The target is a DUF4879 domain-containing protein from Bacillales.

Target sequence: MSTFGPAPPLSFLSVYAAYSEKHPDFEYFDEFQFRSAADHGGAYMHVVTAEIGYGHLRQATMEGTRLQSIHSQHIDLTGDNIIDGWFYWWDASGFEEGQFQFQNRSTNHPWNLMSDFIFIQ

Starting antibody Fv: VH: QVQLVQSGAEVKKPGASVKVSCKASGYRFRLSNMQWVRQAPGQGLEWMGEIIPLYGKAEYTENFKDRVTMTRDTSTSTVYMELSSLRSEDTAVYYCARINLLDYDSDAFDVWGQGTLVTVSS VL: DIQMTQSPSSLSASVGDRVTITCGASENIDKYLNWYQQKPGKAPKLLIYGADNLEDGVPSRFSGSGSGTDFTLTISSLQPEDFATYYCQNKYKSTYTFGQGTKVEIK

Co-folded model of the target and the binder:
């Protein structure tokens, strides 16, 4: 995608990975996965989301509680130094398990809303 | 667990085509560029090109651009590499490999398929 | 395209030896240099990414160093399972290039 025109709308959004004190290596989530395979929890838990396109109303919740983003990383799939999207890290520390939900709304027309979820056990 | 599983060995005649598959599991298939690398017997590694599964967009090296086609099927998390007009020097093991986008600034091929031997003989 | 030149092309060593393999790039590639290990009949395995970062699960006897055009892979104390061929690899202007490989053999 080009950055010379209006910022493109969201075209992809996903809960991507998680890690925690009980499982400190990333657990990456398969394309068709709705529940973590690993047992998570402990002193910290972080969930990574991915989005392609430009959004401005991102919100992550664990069991309905809003979470804070603690880190982000841009995505450049084409290697042309034009940002395609972002990863965001969400701080879910204090939860041993629960339903993680993520959504965002495109910055520009058509203002589409995208969402994804996973149960983290 | 992140895994790439390739189709089985092929024996082909010169002038034929071969289509090798690479099925991914254990990660979000659409968000990882998939590479194809070949290795002729006793030789080193040669990068052939890549496909971006989210976009279905592929780029090929000059040596292969006229003979190779890379495609994907997001419903099965599978990429394909088809090489046409086969010659005896195309006899090689063909590997798929992915890039892990979460490793900071890494363009490394962190997971490889097991390889597919393609033998071209008359 | 960029040329990647490994040295030596092969070497013989004993268990316990310190082994050093070098990789030279024809242009400045900053730290965009990765190292792979390949055993006969197996796919390559990532060892080092970004010149000096150890991949998870790789033994600490492996290390990488360098930036710009000159890079080094070091095995501090060679083990029986380390006899293999080693490749450096970089990305430059959307192209991936492998070195020709260095075969490490039992002395």
């Amino acid at each position: 995608m080009s950055t010379f025109g209006p910022a493109p709308p969201l075209s992809f959004l996903s809960v991507y990975a998680a890690y925690s004190e009980k499982h400190p290596d990333f657990e990456y989530f398969d394309e068709f996965q709705f529940r973590s395979a690993a047992d998570h929890g402990g002193a910290y838990m972080h969930v990574v989301t991915a989005e392609i396109g430009y959004g401005h109303l991102r919100q992550a919740t664990m069991e309905g509680t809003r979470l804070q983003s603690i880190h982000s990383q841009h995505i450049d799939l084409t290697g042309d130094n034009i940002i395609d999207g972002w990863f965001y890290w969400w701080d879910a520390s204090g939860f041993e398990e629960g339903q993680f939900q993520f959504q965002n709304r495109s910055t520009n027309h058509p203002w589409n809303l995208m969402s994804d979820f996973i149960f983290i056990q | 667990q992140v895994q790439l599983v390739q189709s089985g060995a092929e024996v082909k005649k010169p002038g034929a085509s071969v289509k090798v598959s690479c099925k991914a599991s254990g990660y979000r298939f659409r968000l990882s560029n998939m590479q194809w690398v070949r290795q002729a017997p006793g030789q080193g590694l040669e990068w052939m090109g890549e496909i971006i599964p989210l976009y279905g967009k592929a780029e090929y090296t000059e040596n292969f651009k006229d003979r190779v086609t890379m495609t994907r099927d997001t419903s099965t998390s599978t990429v394909y590499m088809e090489l046409s007009s086969l010659r005896s020097e195309d006899t090689a093991v063909y590997y798929c490999a992915r890039i892990n986008l979460l490793d900071y600034d890494s363009d490394a091929f962190d997971v490889w398929g097991q390889g597919t031997l393609v033998t071209v003989s008359s | 395209d960029i040329q990647m030149t490994q040295s030596p092309s092969s070497l013989s060593a004993s268990v316990g030896d310190r082994v050093t393999i070098t990789c030279g790039a024809s242009e400045n590639i900053d730290k965009y240099l990765n190292w792979y290990q390949q055993k006969p009949g197996k796919a390559p395995k990532l060892l080092i990414y970004g010149a000096d970062n150890l991949e998870d699960g790789v033994p600490s006897r492996f290390s990488g160093s360098g930036s710009g055009t000159d890079f080094t892979l070091t095995i501090s104390s060679l083990q029986p399972e380390d006899f293999a061929t080693y490749y450096c690899q970089n990305k430059y202007k959307s192209t991936y290039t492998f070195g020709q490989g260095t075969k490490v053999e039992i002395k």

Every structure and binding effect described here is predicted by computation, and none has been measured.

What does heavy-chain G26->L do in CDR-H1, numbering each chain sequentially? The variant is a poorer predicted binder than the starting design, which remains the baseline. Leucine keeps glycine's backbone hydrogen bond to target D30 but adds no contact of its own, and heavy-chain F29 loses a backbone bond to target E31. The loop may prefer glycine's flexibility.

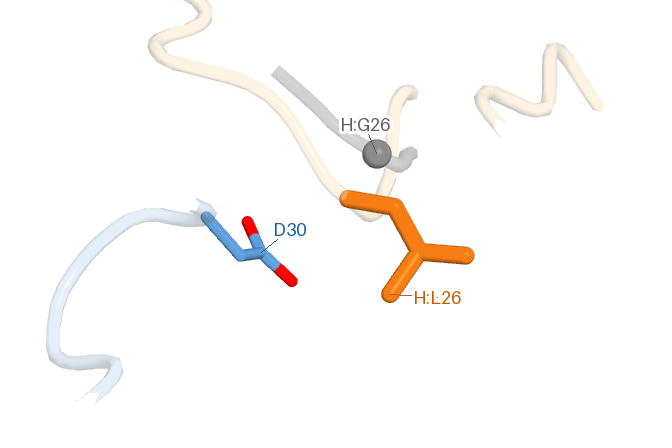
Heavy-chain G26->L beside target D30, with the old side chain gray, the new one orange and target residues blue. These views use one predicted model apiece and draw its polar contacts as dashes; the discussion ignores those that don't recur across predictions.

How does heavy-chain I52->F fare in CDR-H2? It is predicted to be severely damaging. Isoleucine rests against target L77 and T78, whereas the phenylalanine variant cannot be placed reliably on the target. The ring is perhaps too bulky for this spot.

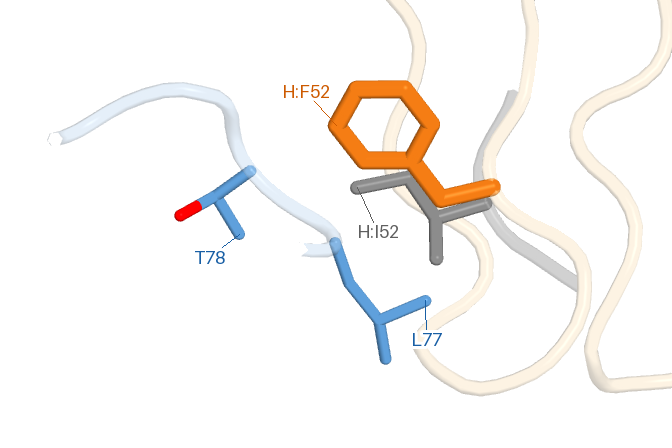
Heavy-chain I52->F with target L77 and T78.

What about light-chain S94->R, in CDR-L3? The change is predicted to be tolerated, with no real gain. Serine only grazes target T78 and G79, and arginine lies against G79 without forming a salt bridge. This position seems peripheral, and serine stays.

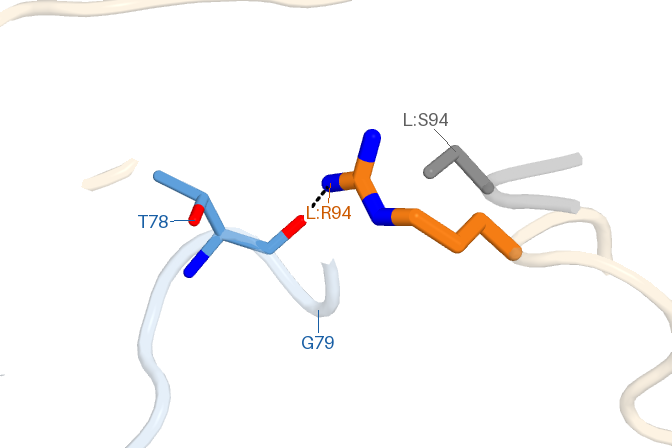
Light-chain S94->R near target T78 and G79.

What happens with heavy-chain R30->V in CDR-H1? Predicted binding is about level, so the baseline stands. Valine preserves the contact with target F12 but gives up arginine's salt bridge to target E31. Several nearby hydrogen bonds disappear, while heavy-chain S77 gains one to E31. The salt bridge appears dispensable, or at least replaceable.

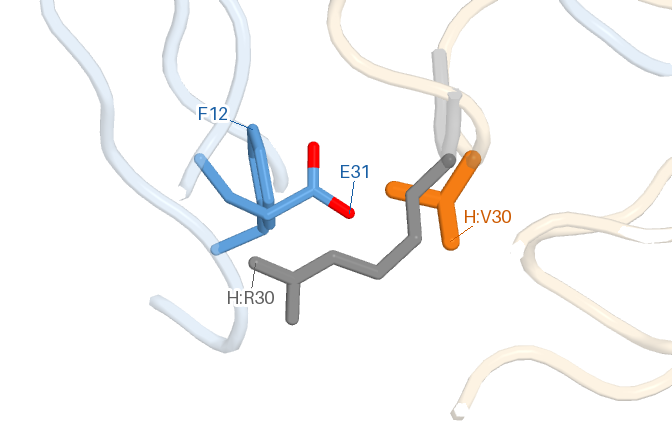
Heavy-chain R30->V with target F12 and E31.

Two positions earlier, what comes of heavy-chain R28->I? It is predicted to stabilize the complex and becomes the baseline. Arginine makes a salt bridge to target D116 and hydrogen bonds to the backbone of target V15, D30 and E31. Isoleucine gives these up, and neighboring backbone bonds go too. Yet it keeps the main-chain bond with target F29, still touches target S14, Y16 and D30, and adds packing against target F12 and E31. A compact nonpolar group plausibly suits these aromatic surroundings, and it avoids the cost of stripping water from a charge.

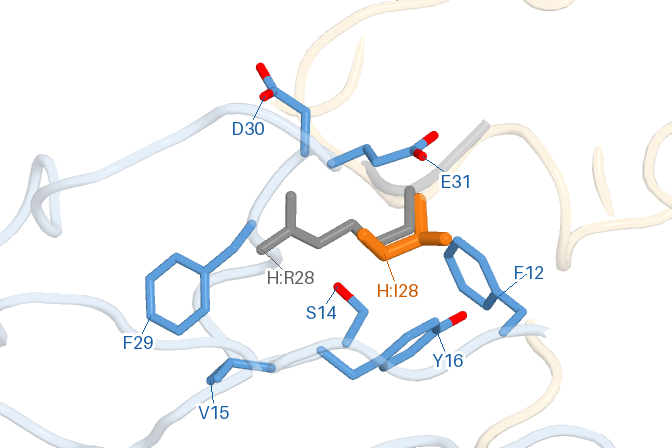
Heavy-chain R28->I among target F12, S14, Y16, F29, D30 and E31.

Where does heavy-chain R30->L/I52->W lead? To a far poorer predicted binder, which is set aside. Leucine still meets target F12 but loses the E31 salt bridge. Tryptophan touches target L77 and bonds to its backbone, but lets go of T78, while heavy-chain N33 and Y55 lose their hydrogen bonds to target L77 and D84. The earlier single changes make crowding at position 52 the likelier cause, though this pair cannot prove it.

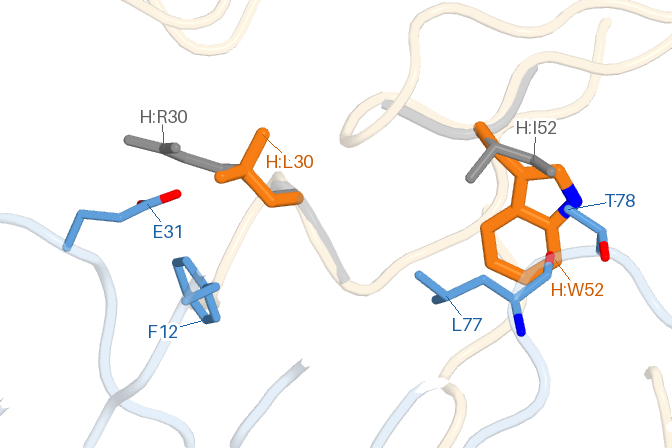
Heavy-chain R30->L/I52->W with target F12, E31, L77 and T78.

What is the effect of heavy-chain I28->K/N100->R? The pair is predicted to be tolerated, without improving on the baseline. Lysine covers much of the same surface as isoleucine, trading target F12 for F29 and bonding to the backbone of target D30. In CDR-H3, arginine loses asparagine's hydrogen bond to target Y28 and finds no lasting partner. Backbone bonds return in CDR-H1, so gains and losses may cancel.

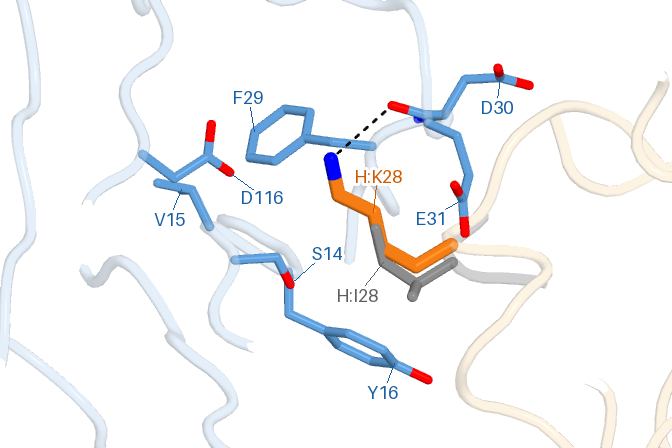
Heavy-chain I28->K with target S14, Y16, F29, D30 and E31.

Back in CDR-H2, what does heavy-chain L54->F bring? Predicted binding hardly moves, and leucine is retained. Both side chains touch target I52 and L77, and the ring also reaches target F12, while heavy-chain I28 and Y55 slip away from target S14 and D84. There seems to be room for an aromatic group, but no reward.

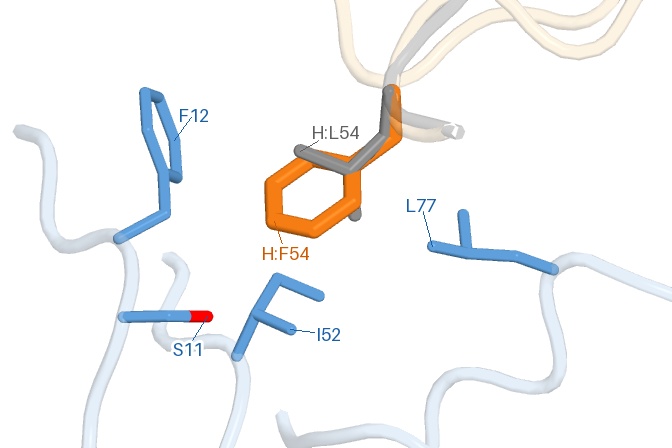
Heavy-chain L54->F with target F12, I52 and L77.

How does the complex respond to heavy-chain G26->S/Y55->F? The pair is predicted to destabilize it greatly and is dropped. In the baseline, glycine just brushes target Y28, F29 and D30, while tyrosine lies against target L77, T78 and D84 and hydrogen bonds to D84. The variant has no trustworthy bound arrangement. Phenylalanine lacks the hydroxyl for that bond, but replacing G26 was costly before, so either change could be responsible.

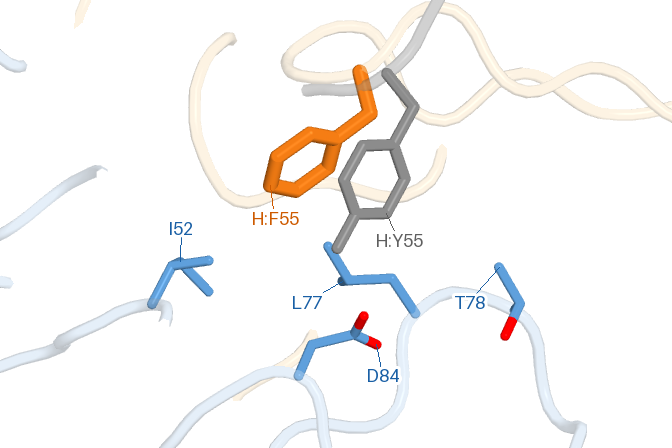
Heavy-chain Y55->F, overlaid on the earlier design's pose, with target I52, L77, T78 and D84.

What follows from heavy-chain L101->T/Y104->R in CDR-H3? This variant is a better predicted binder, and both changes enter the baseline. Threonine keeps leucine's backbone bond to target Q73 and its contact with F87, but no longer reaches L77. Arginine abandons tyrosine's contact with Q73 and makes no steady replacement. These losses do not explain the gain, and neither change can be credited alone.

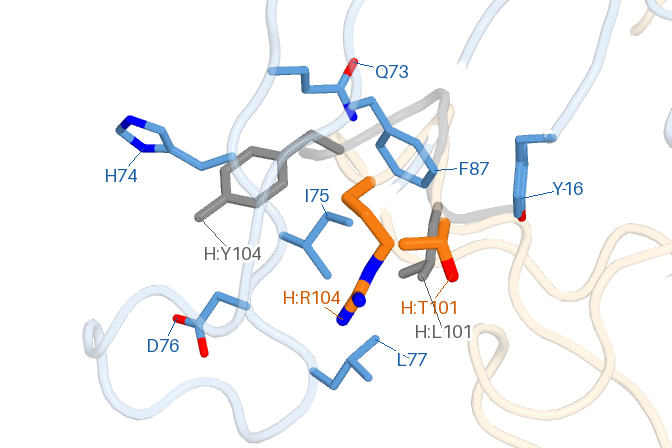
Heavy-chain L101->T/Y104->R near target Q73, L77 and F87.

And heavy-chain Y55->W/L102->K? Together they are predicted to be highly damaging, so neither is kept. Tryptophan touches target L77, T78 and D84 but loses tyrosine's hydrogen bond to D84. In CDR-H3, L102 nestles among target Y16, F26, Y28, F87 and W89, whereas lysine retains only F26. An aromatic pocket is probably a poor home for this charge, although the lost bond may contribute too.

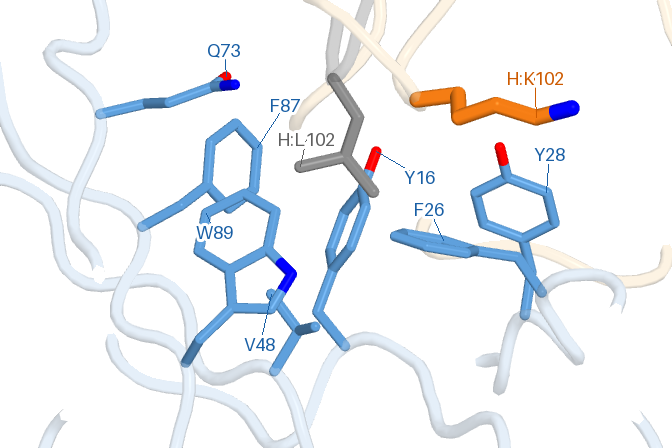
Heavy-chain L102->K with target Y16, F26, Y28, F87 and W89.

What difference does heavy-chain T101->Y make? Very little: it is predicted to be tolerated, and threonine stays. Tyrosine exchanges contact with target F87 for L77 and keeps the backbone bond to target Q73. Leucine, threonine and tyrosine all make that bond, suggesting that the main chain matters more here than the side chain.

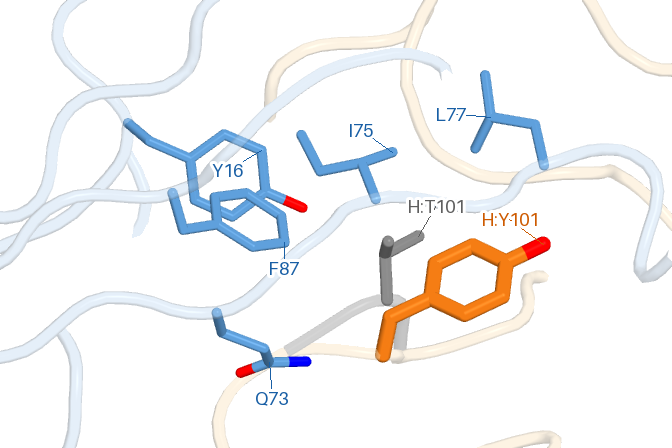
Heavy-chain T101->Y with target Q73, L77 and F87.

How about heavy-chain L31->V in CDR-H1? It is neither a better nor a poorer predicted binder, leaving the baseline unchanged. Valine touches target F12, Y16 and I52 just as leucine does, and heavy-chain S32 gains a hydrogen bond to Y16. Either aliphatic side chain apparently serves this hydrophobic patch.

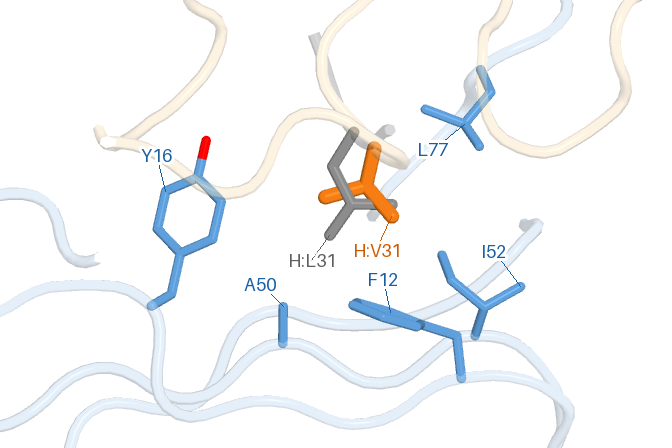
Heavy-chain L31->V with target F12, Y16 and I52.

What does heavy-chain L102->Y do to the complex? It is predicted to destabilize it sharply and is not adopted. Tyrosine still contacts target Y16, F26, Y28 and F87, and even hydrogen bonds to Y28, but it loses W89. The backbone bond to target Q73 shifts from heavy-chain T101 to the tyrosine. The larger ring probably sits differently in the pocket and displaces the loop.

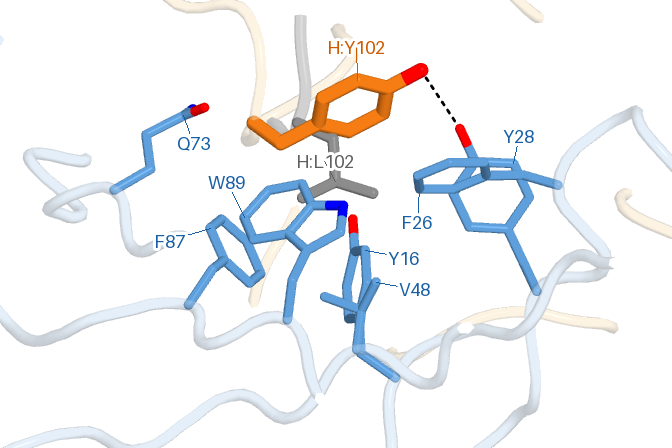
Heavy-chain L102->Y with target Y16, F26, Y28, Q73, F87 and W89.

At the same position, what of heavy-chain L102->P? It gives a poorer predicted binder, though the drop is smaller than with tyrosine, and leucine stays. Proline holds target Y16, F26, F87 and W89 but misses Y28, while heavy-chain N100 and T101 lose their hydrogen bonds to target Y28 and Q73. Its nonpolar ring may partly satisfy the pocket while constraining the backbone.

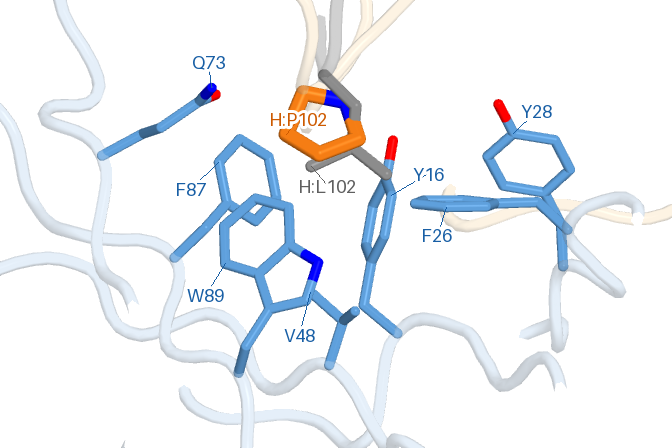
Heavy-chain L102->P with target Y16, F26, Y28, Q73, F87 and W89.

What results from heavy-chain I99->T, at the base of CDR-H3? The change is predicted to be advantageous and joins the baseline. Neither residue makes lasting contact with the target, so the contacts offer no explanation. An indirect effect on the loop's shape is one possibility.

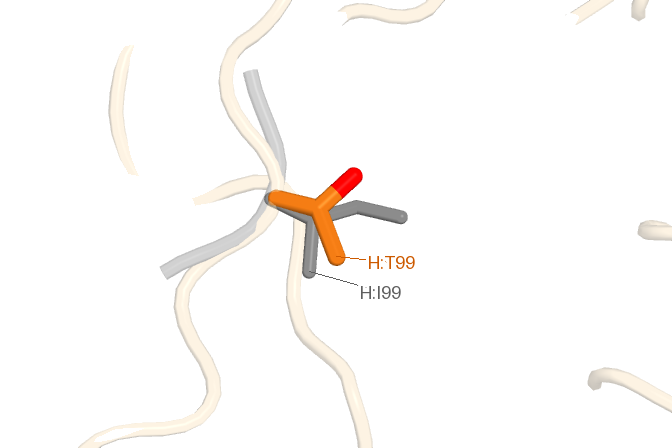
Heavy-chain I99->T, with no target residue close enough to be drawn.

How does heavy-chain L102->N turn out? It is predicted to be very damaging and is discarded. Asparagine is close to leucine in size, yet it loses all the packing in the aromatic pocket and makes only a backbone bond to target Q73. Alongside tyrosine and proline, this suggests that the pocket needs both nonpolar character and a fitting shape.

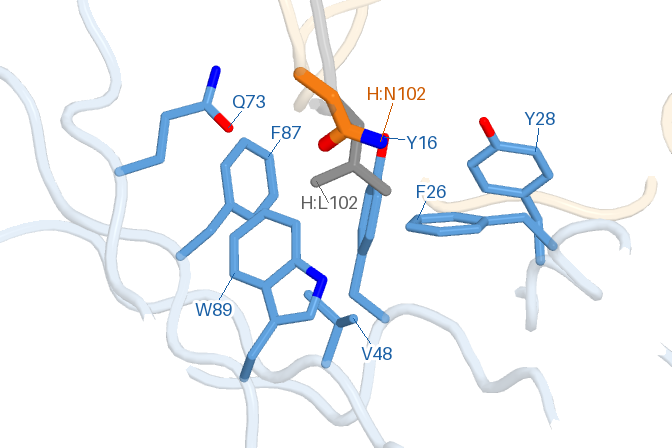
Heavy-chain L102->N with target Y16, F26, Y28, Q73, F87 and W89.

The best design overall carries heavy-chain R28->I/I99->T/L101->T/Y104->R. It is a far better predicted binder than the starting antibody, and its interface is modelled with confidence.

Final sequence: VH: QVQLVQSGAEVKKPGASVKVSCKASGYIFRLSNMQWVRQAPGQGLEWMGEIIPLYGKAEYTENFKDRVTMTRDTSTSTVYMELSSLRSEDTAVYYCARTNTLDRDSDAFDVWGQGTLVTVSS VL: DIQMTQSPSSLSASVGDRVTITCGASENIDKYLNWYQQKPGKAPKLLIYGADNLEDGVPSRFSGSGSGTDFTLTISSLQPEDFATYYCQNKYKSTYTFGQGTKVEIK

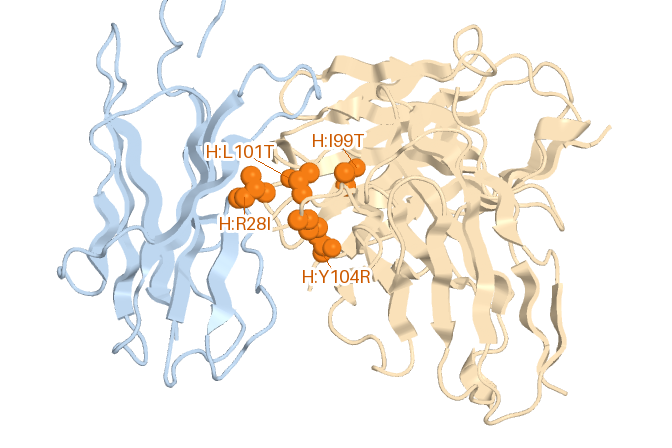
The final complex, with the target pale blue, the binder pale orange and side chains that differ from the start as orange spheres.

So what does this target want? The predictions favor a heavy-chain interface built on well-fitted aliphatic side chains. Leucine at 102 fills the pocket of target Y16, F26, Y28, F87 and W89, where every replacement tried fares worse. Near target F12 and Y16, isoleucine is preferred to arginine at heavy-chain 28, and leucine or valine serves at 31. Against target L77, they favor isoleucine at heavy-chain 52 and accept leucine or phenylalanine at 54.

Among polar contacts, the predictions favor keeping heavy-chain Y55 bonded to target D84, though that tyrosine was only changed in pairs, and the CDR-H3 backbone bonded to target Q73. They also favor heavy-chain G26, T99 and the T101/R104 combination, for reasons the contacts leave open. The salt bridges from CDR-H1 appear optional. What they warn against is an aromatic ring at heavy-chain 52, and a polar, bulky or backbone-constraining residue at 102.